User: A lone tyrosine sits on a helix, flanked by charged loops, at a site on this SdpI/YhfL family protein. What does an antibody Fv need to bind there?

Target: MKEIIQSTYFNASLLAGIVFLTMGFFIRRFPPKSKNTWYGYRSTLSTKNTAMWYAANNHAAYISRRLGTLLIIFGIGCAIFFTRQTEVFFYCTITPVIMSVLYMAGYTEWRLSQEFDEEGNRMEE

Starting Fv: VH: QVQLVQSGAEVKKPGASVKVSCKAFGYTFKSYTIHWVRQAPGQGLEWVGWISPKKGRTNYAQKFQGRVTMTRDTSISTAYMELSRLRSDDTAVYYCARNEPYDLTFDIWGQGTMVTVSS VL: DIQMTQSPSSVSASVGDRVTIACRASESIYGLLNWYQQRPGKAPQLLIYAADNLESGVPSRFSGSGSGTDFTLTINSLQPEDFATYYCQQHDGYSATFGGGTKLEIK

In silico complex, binder last:
């Protein structure tokens, strides 16, 4: 237990990457059925109508899996290159996690705004 | 008392055009898309298309592309569907329906307009 | 284009019976499925939206289930007023496609 916590493999990028990947596969397999479900991607746009809800969660699940994979790769890379859990190590591994959260939200919102108009109608099939 | 009131029954000859109106009451007309659905006698429901009243954007079922034109007049809260080059198989009851945008349902329907195409 | 296949095309049943109507989409529509009831000479009325949510004022004997491609409407303990035609509808915000309908007749 203590040896795992002190290892450079115990880092924010690797842990968050596993979470993102797991969450992405979970939502893909178990799409939230309604806007009242306790889980799922929730924003003003995603809750605007039922079609936007399903589209948002599909996009979020997709990008979560890709970001999760990249974070795992980066976290392993950091675990190999750093010899100890320094302050720089923590910043290097946590910064990509923060950027990934922002990117997931930005990507999902951007896809919704391209696929749906301001009235909630789908622009293209 | 939210309702949609449609124009009266029409009898047309093949090759003519028909324009059906749908007047909205009791709600903000610009906030809801209007869909058109038809039903031939003894048959099922067939979606024709929709019009967004705010910008006048339309989308038509492929079967009706080139023959149907949907318009609206926001000043009198009225949507229109015009079907041209009528054939006998266009004989149907034509409904307008309000699209509830949150749940994507047709929550309010007009009473229907019978359009009969006969020679 | 998404095709909706509804079965059976007609059902004969008695008051008090349990009836199940099936609807199948040609591709996944998630939960974007509605059910409508149409009585003779009347416009359709919404019963169920988003696969399993009852519209306001709809009796609890109606229920919906399913997701993806396979959906069902179930009527528990039929009443005389339930003899009508039922339609499923896919509505993805771009187009709306109805099933062929199921006529529910008194036995």
């Amino acid at each position: 237990m203590k040896e795992i916590i002190q290892s450079t493999y115990f880092n924010a990028s690797l842990l968050a990457g596993i979470v993102f990947l797991t969450m992405g596969f979970f939502i893909r397999r178990f799409p939230p059925k309604s806007k009242n479900t306790w889980y799922g991607y929730r924003s003003t746009l995603s809750t605007k109508n039922t079609a936007m809800w399903y589209a948002a969660n599909n996009h979020a699940a997709y990008i979560s899996r890709r970001l999760g994979t990249l974070l795992i790769i980066f976290g392993i890379g950091c675990a190999i290159f750093f010899t100890r859990q320094t302050e720089v190590f923590f910043y290097c591994t946590i910064t990509p996690v923060i950027m990934s959260v922002l990117y997931m939200a930005g990507y999902t919102e951007w896809r919704l705004s391209q696929e749906f108009d301001e009235e909630g109608n789908r622009m293209e099939e | 008392q939210v309702q949609l009131v449609q124009s009266g029954a029409e009898v047309k000859k093949p090759g003519a055009s028909v324009k059906v109106s749908c007047k909205a009451f009791g709600y903000t007309f610009k906030s809801y898309t209007i869909h058109w659905v038809r039903q031939a006698p003894g048959q099922g429901l067939e979606w024709v298309g929709w019009i967004s009243p705010k910008k006048g954007r339309t989308n038509y079922a492929q079967k009706f592309q080139g023959r149907v034109t949907m318009t609206r007049d926001t000043s009198i809260s009225t949507a229109y569907m015009e079907l041209s080059r009528l054939r006998s198989d266009d004989t149907a009851v034509y409904y307008c329906a309000r699209n509830e945008p949150y749940d994507l349902t047709f929550d309010i329907w007009g009473q229907g307009t019978m359009v009969t195409v006969s020679s | 284009d998404i095709q909706m296949t509804q079965s059976p095309s007609s059902v004969s049943a008695s008051v008090g019976d349990r009836v199940t109507i099936a609807c199948r989409a040609s591709e996944s529509i998630y939960g974007l499925l509605n059910w409508y009831q149409q009585r003779p000479g009347k416009a359709p009325q919404l019963l169920i939206y988003a696969a399993d949510n009852l519209e306001s004022g709809v009796p609890s004997r109606f229920s919906g289930s399913g997701s993806g491609t396979d959906f069902t409407l179930t009527i528990n303990s039929l009443q005389p007023e339930d003899f009508a035609t039922y339609y499923c509808q896919q509505h993805d915000g771009y187009s709306a496609t109805f099933g062929g309908g199921t006529k529910l007749e008194i036995k």

Expert: Every structure and binding effect here comes from computation, not experiment. Antibody residues are marked heavy or light and numbered sequentially along each chain; all others are the target's.

User: Is the heavy R57F candidate better, worse or the same as the starting sequence?

Expert: Worse, by prediction. Heavy Arg57 in CDR-H2 forms a salt bridge with target Asp117. Phenylalanine cannot be placed reliably, but it has no charge to offer that aspartate, which probably explains the loss.

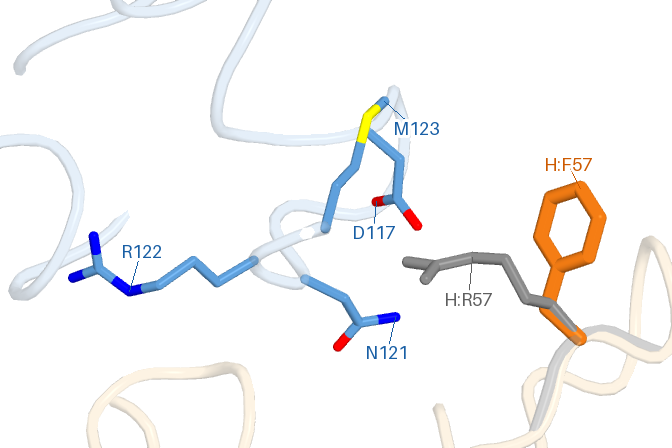
Heavy R57F laid onto the earlier pose, with the old side chain gray, the new one orange, and target Asp117, Asn121, Arg122 and Met123 blue. The close-ups each come from a single predicted structure, whose polar contacts are dashed; the text counts only contacts that most of the models share.

User: What is your best estimate: does light L32I strengthen, weaken or preserve binding?

Expert: Weakens, by this estimate. Light Leu32 in CDR-L1 rests against Thr50, Ala51 and Tyr54 on the target helix. The candidate's pose is uncertain. Isoleucine is the same size but branches nearer the backbone, so shape seems to matter here.

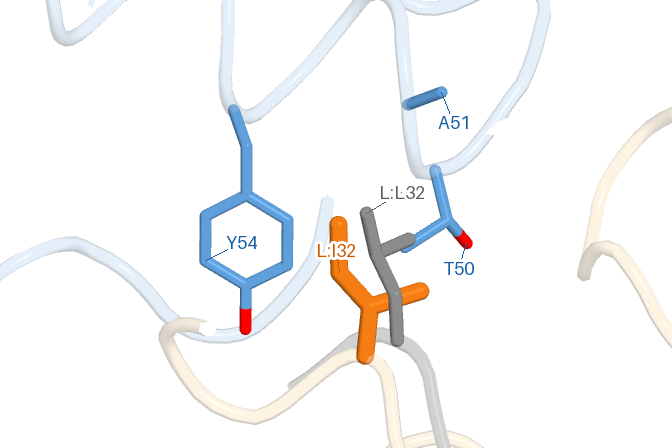
Light L32I beside target Thr50, Ala51 and Tyr54.

User: Is light Y94K worse at binding than the parent sequence?

Expert: No, it is predicted to be better, and it becomes the parent sequence. Light Tyr94 in CDR-L3 lies along target Arg122, Met123, Glu124 and Glu125. Lysine keeps the Arg122 contact and forms a salt bridge with Glu124, suggesting that positive charge suits this acidic tail. Elsewhere, light Tyr30 gains a hydrogen bond to Asn58, the heavy Tyr102 backbone bonds to Thr50, and light Asp1 no longer sits near the like charge of Glu125.

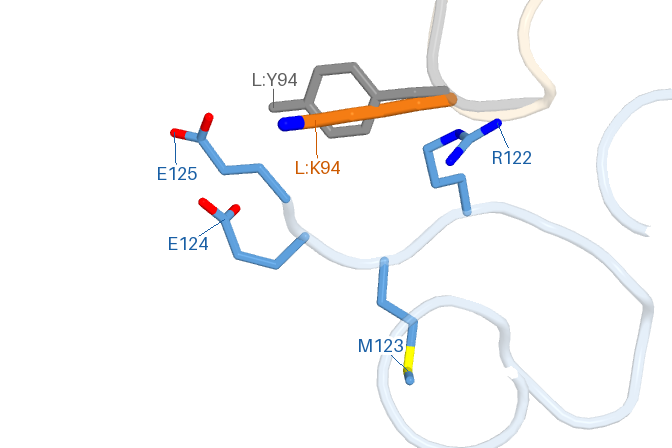
Light Y94K beside target Arg122, Met123, Glu124 and Glu125.

User: Is heavy Y102E bad news for binding?

Expert: Yes, predicted binding suffers. Heavy Tyr102 in CDR-H3 leans on target Lys35, Lys48 and Asn49 while its backbone hydrogen-bonds to Thr50. Glutamate keeps the backbone bonding and pairs with Lys35, but that salt bridge apparently cannot make up for the ring's lost packing.

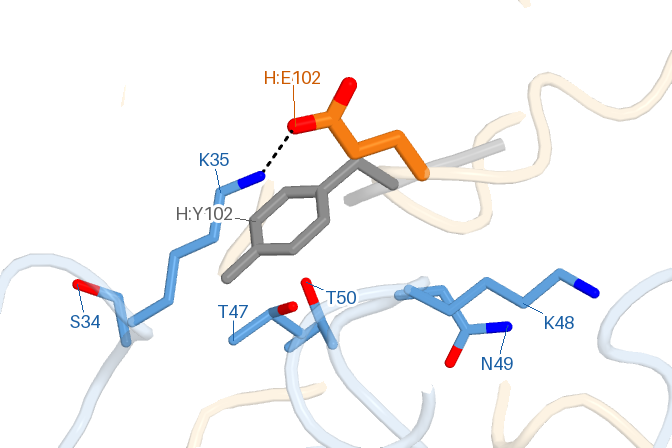
Heavy Y102E among target Lys35, Lys48, Asn49 and Thr50.

User: What does light Y30K + light K94Y do to the strength of the complex?

Expert: Weakens it, as modelled. Light Lys30 still touches target Tyr54 but loses the tyrosine's packing and hydrogen bond with Asn58. Light Tyr94 trades the Glu124 salt bridge for its former contacts along the tail. That reverses a favorable substitution, so light Y30K cannot be judged separately.

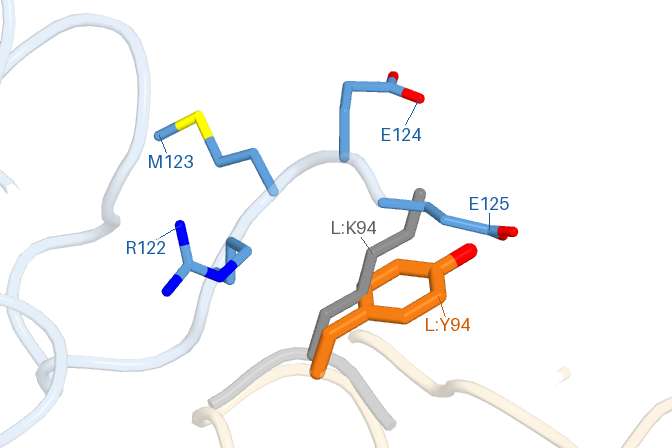
Light K94Y along target Arg122 through Glu125.

User: Say we put heavy S52R into the binder. Gain, loss or no real change?

Expert: A large predicted loss. Heavy Ser52 in CDR-H2 hydrogen-bonds to target Glu119, and no dependable pose emerges with arginine. Although its charge complements the acidic loop, the long side chain may not fit where serine does.

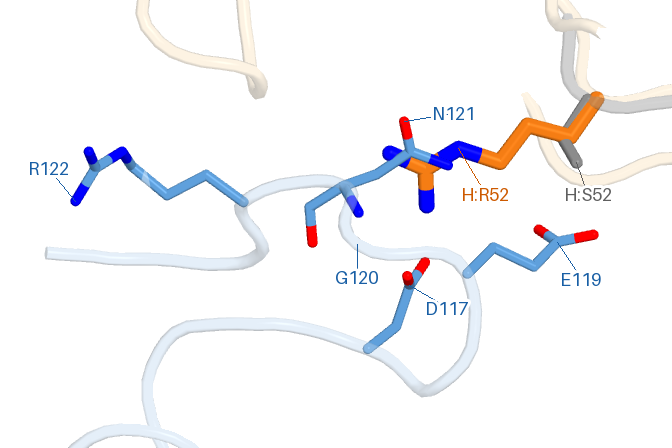
Heavy S52R laid onto the earlier pose, near target Asp117, Glu119, Gly120 and Asn121.

User: Is light G31I better, worse or the same as the parent sequence?

Expert: Far worse, by prediction. Light Gly31 in CDR-L1 only grazes target Tyr54, and the candidate's geometry is unresolved. So faint a contact cannot explain the drop; a bulky, branched residue may crowd the helix or distort the loop.

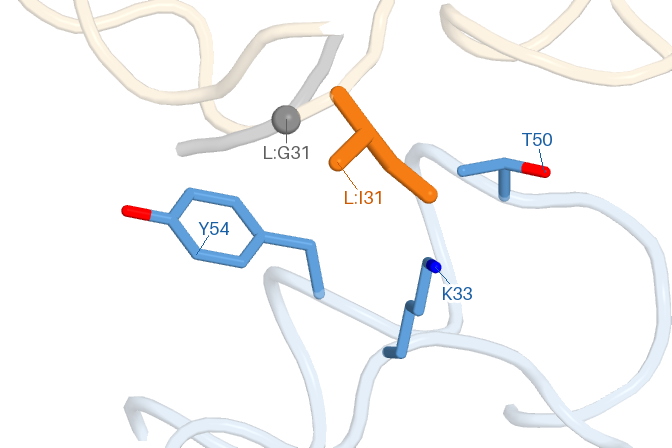
Light G31I near target Lys33, Thr50 and Tyr54.

User: Would you estimate that heavy Y102I + light D52Y strengthens, weakens or preserves binding?

Expert: Weakens, by this estimate. Heavy Ile102 retains the backbone-to-backbone bond with target Thr50 but loses the packing against Lys35, Lys48 and Asn49. In CDR-L2, the salt bridge from light Asp52 to Lys33 gives way to simple contact through tyrosine. Either substitution, or both, could be responsible.

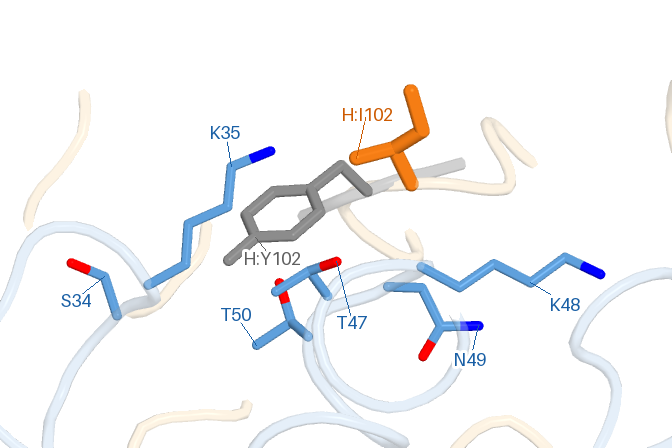
Heavy Y102I among target Lys35, Lys48, Asn49 and Thr50.

User: Is heavy Y102F worse at binding than the parent sequence?

Expert: Yes, it is predicted to be far worse. Phenylalanine removes only the hydroxyl from the ring lying against target Lys35, Lys48 and Asn49, yet it yields no trustworthy pose. The tyrosine's modelled hydrogen bonds run through its backbone, so the contacts leave this result unexplained.

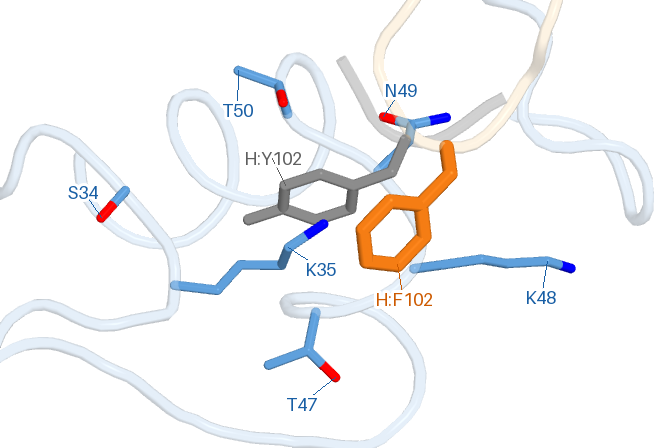
Heavy Y102F beside target Lys35, Lys48, Asn49 and Thr50.

User: Is heavy L104Y bad news for binding?

Expert: No, good news: predicted binding rises, and the substitution is carried forward. Heavy Leu104 in CDR-H3 sits against target Asn49 and Ala51. Tyrosine keeps that packing and adds hydrogen bonds to Asn49 and the Gly120 backbone, plausibly helping by bridging separate target loops. Nearby, the heavy Pro101 backbone gains a hydrogen bond to Asn49, as does heavy Asp103 to Thr50.

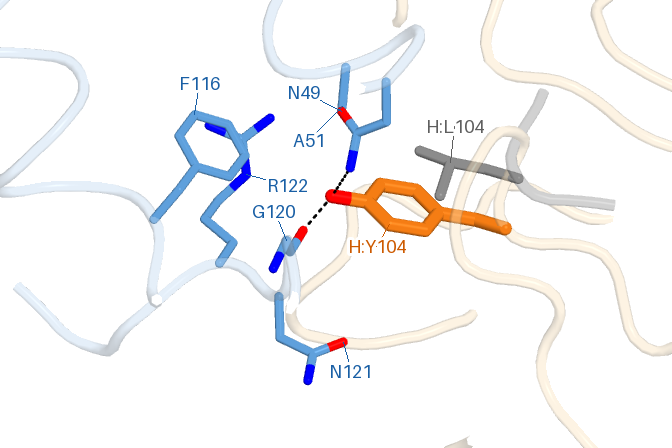
Heavy L104Y with target Asn49, Ala51 and Gly120.

User: What does heavy Y102H + light G31S do to the strength of the complex?

Expert: Weakens it, as computed. Heavy His102 holds the backbone-to-backbone bond with target Thr50 but gives up the other Thr50 bond and the packing against Lys48 and Asn49. Light Ser31 brushes Tyr54 much as glycine does, and heavy Lys54 gains a salt bridge with Glu118. Lost packing is a plausible cause, though neither substitution is isolated.

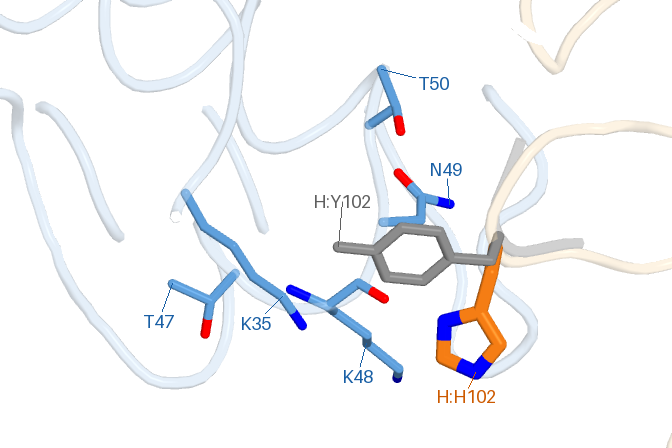
Heavy Y102H near target Lys35, Lys48, Asn49 and Thr50.

User: Say we introduce heavy K55S + light D92W. Gain, loss or no real change?

Expert: A predicted gain, making this the parent sequence. Heavy Ser55 exchanges lysine's salt bridge with target Glu118 for a hydrogen bond to Glu119. Light Trp92 keeps aspartate's backbone bond to Arg122 and spreads its ring over Tyr54, Ala55 and Arg122. Heavy Lys54 also settles against Glu119, and light Tyr30 against Asn58.

Some hydrogen bonds disappear: those from heavy Pro101 and heavy Tyr104 to Asn49, and from light Gly93 to Arg122. The surface tryptophan covers may outweigh them, but the credit belongs to the pair.

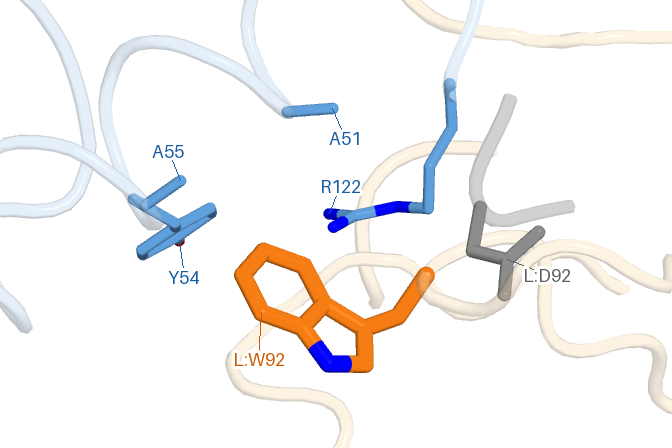
Light D92W with target Ala51, Tyr54, Ala55 and Arg122.

User: Is light Y30T better, worse or the same as the parent sequence?

Expert: About the same, by prediction, so the parent sequence stays. Light Tyr30 touches target Pro31, Tyr54 and Asn58, hydrogen-bonding to the last. Threonine reaches only Tyr54, and light Leu32 loses its own Tyr54 contact. The contacts do not show why this costs so little.

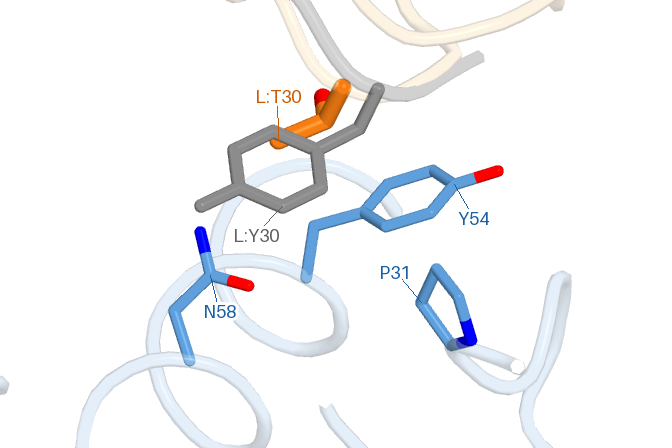
Light Y30T beside target Pro31, Tyr54 and Asn58.

User: By your best estimate, does heavy Y104L strengthen, weaken or preserve binding?

Expert: Strengthens, by this estimate, and the substitution is kept. In this parent sequence, heavy Tyr104 touches target Ala51 and bonds to the Gly120 backbone but no longer engages Asn49. Leucine restores the Asn49 packing, while the Gly120 bond, the heavy Asp103 bond to Thr50 and the light Tyr30 contact with Pro31 are lost. The preference here reverses once heavy K55S + light D92W is present, perhaps because tryptophan occupies neighboring space.

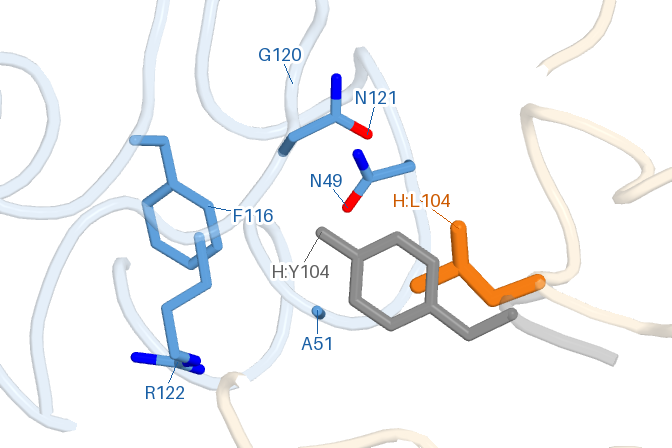
Heavy Y104L with target Asn49, Ala51 and Gly120.

User: Which candidate is best overall?

Expert: The best is this sequence: VH: QVQLVQSGAEVKKPGASVKVSCKAFGYTFKSYTIHWVRQAPGQGLEWVGWISPKSGRTNYAQKFQGRVTMTRDTSISTAYMELSRLRSDDTAVYYCARNEPYDLTFDIWGQGTMVTVSS VL: DIQMTQSPSSVSASVGDRVTIACRASESIYGLLNWYQQRPGKAPQLLIYAADNLESGVPSRFSGSGSGTDFTLTINSLQPEDFATYYCQQHWGKSATFGGGTKLEIK

It carries heavy K55S + light D92W + light Y94K and is predicted to bind far better than the start, with a confidently modelled interface. In this complex, light Lys94 rests on target Met123 and hydrogen-bonds to its backbone instead of pairing with Glu124.

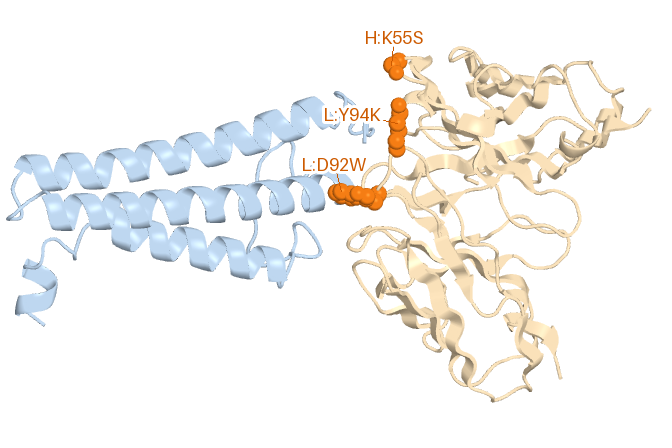
The whole final complex, with the target pale blue, the binder pale orange and side chains that differ from the start as orange spheres.

User: So what does this target want from a binder?

Expert: Along the target helix around Ala51 and Tyr54, the predictions favor closely fitted hydrophobic side chains: light Leu32, light Trp92 and heavy Leu104. The tryptophan is supported only together with heavy Ser55, and without that pair, tyrosine is preferred at heavy 104. Heavy Tyr102 covers the adjoining Lys35, Lys48 and Asn49, and every candidate replacing it fares worse.

On the charged loops, they favor polar partners: heavy Arg57 for Asp117, small hydroxyl side chains at heavy 52 and 55 for Glu119, light Asp52 for Lys33, and lysine at light 94 near the acidic tail. Heavy Trp50 lies against Asn121, though no candidate probes it, and light 30 accepts tyrosine or threonine.

They argue against bulk at heavy 52 or light 31, against removing the charge at heavy 57, and against assuming that similar residues are interchangeable, whether isoleucine for light Leu32 or phenylalanine for heavy Tyr102.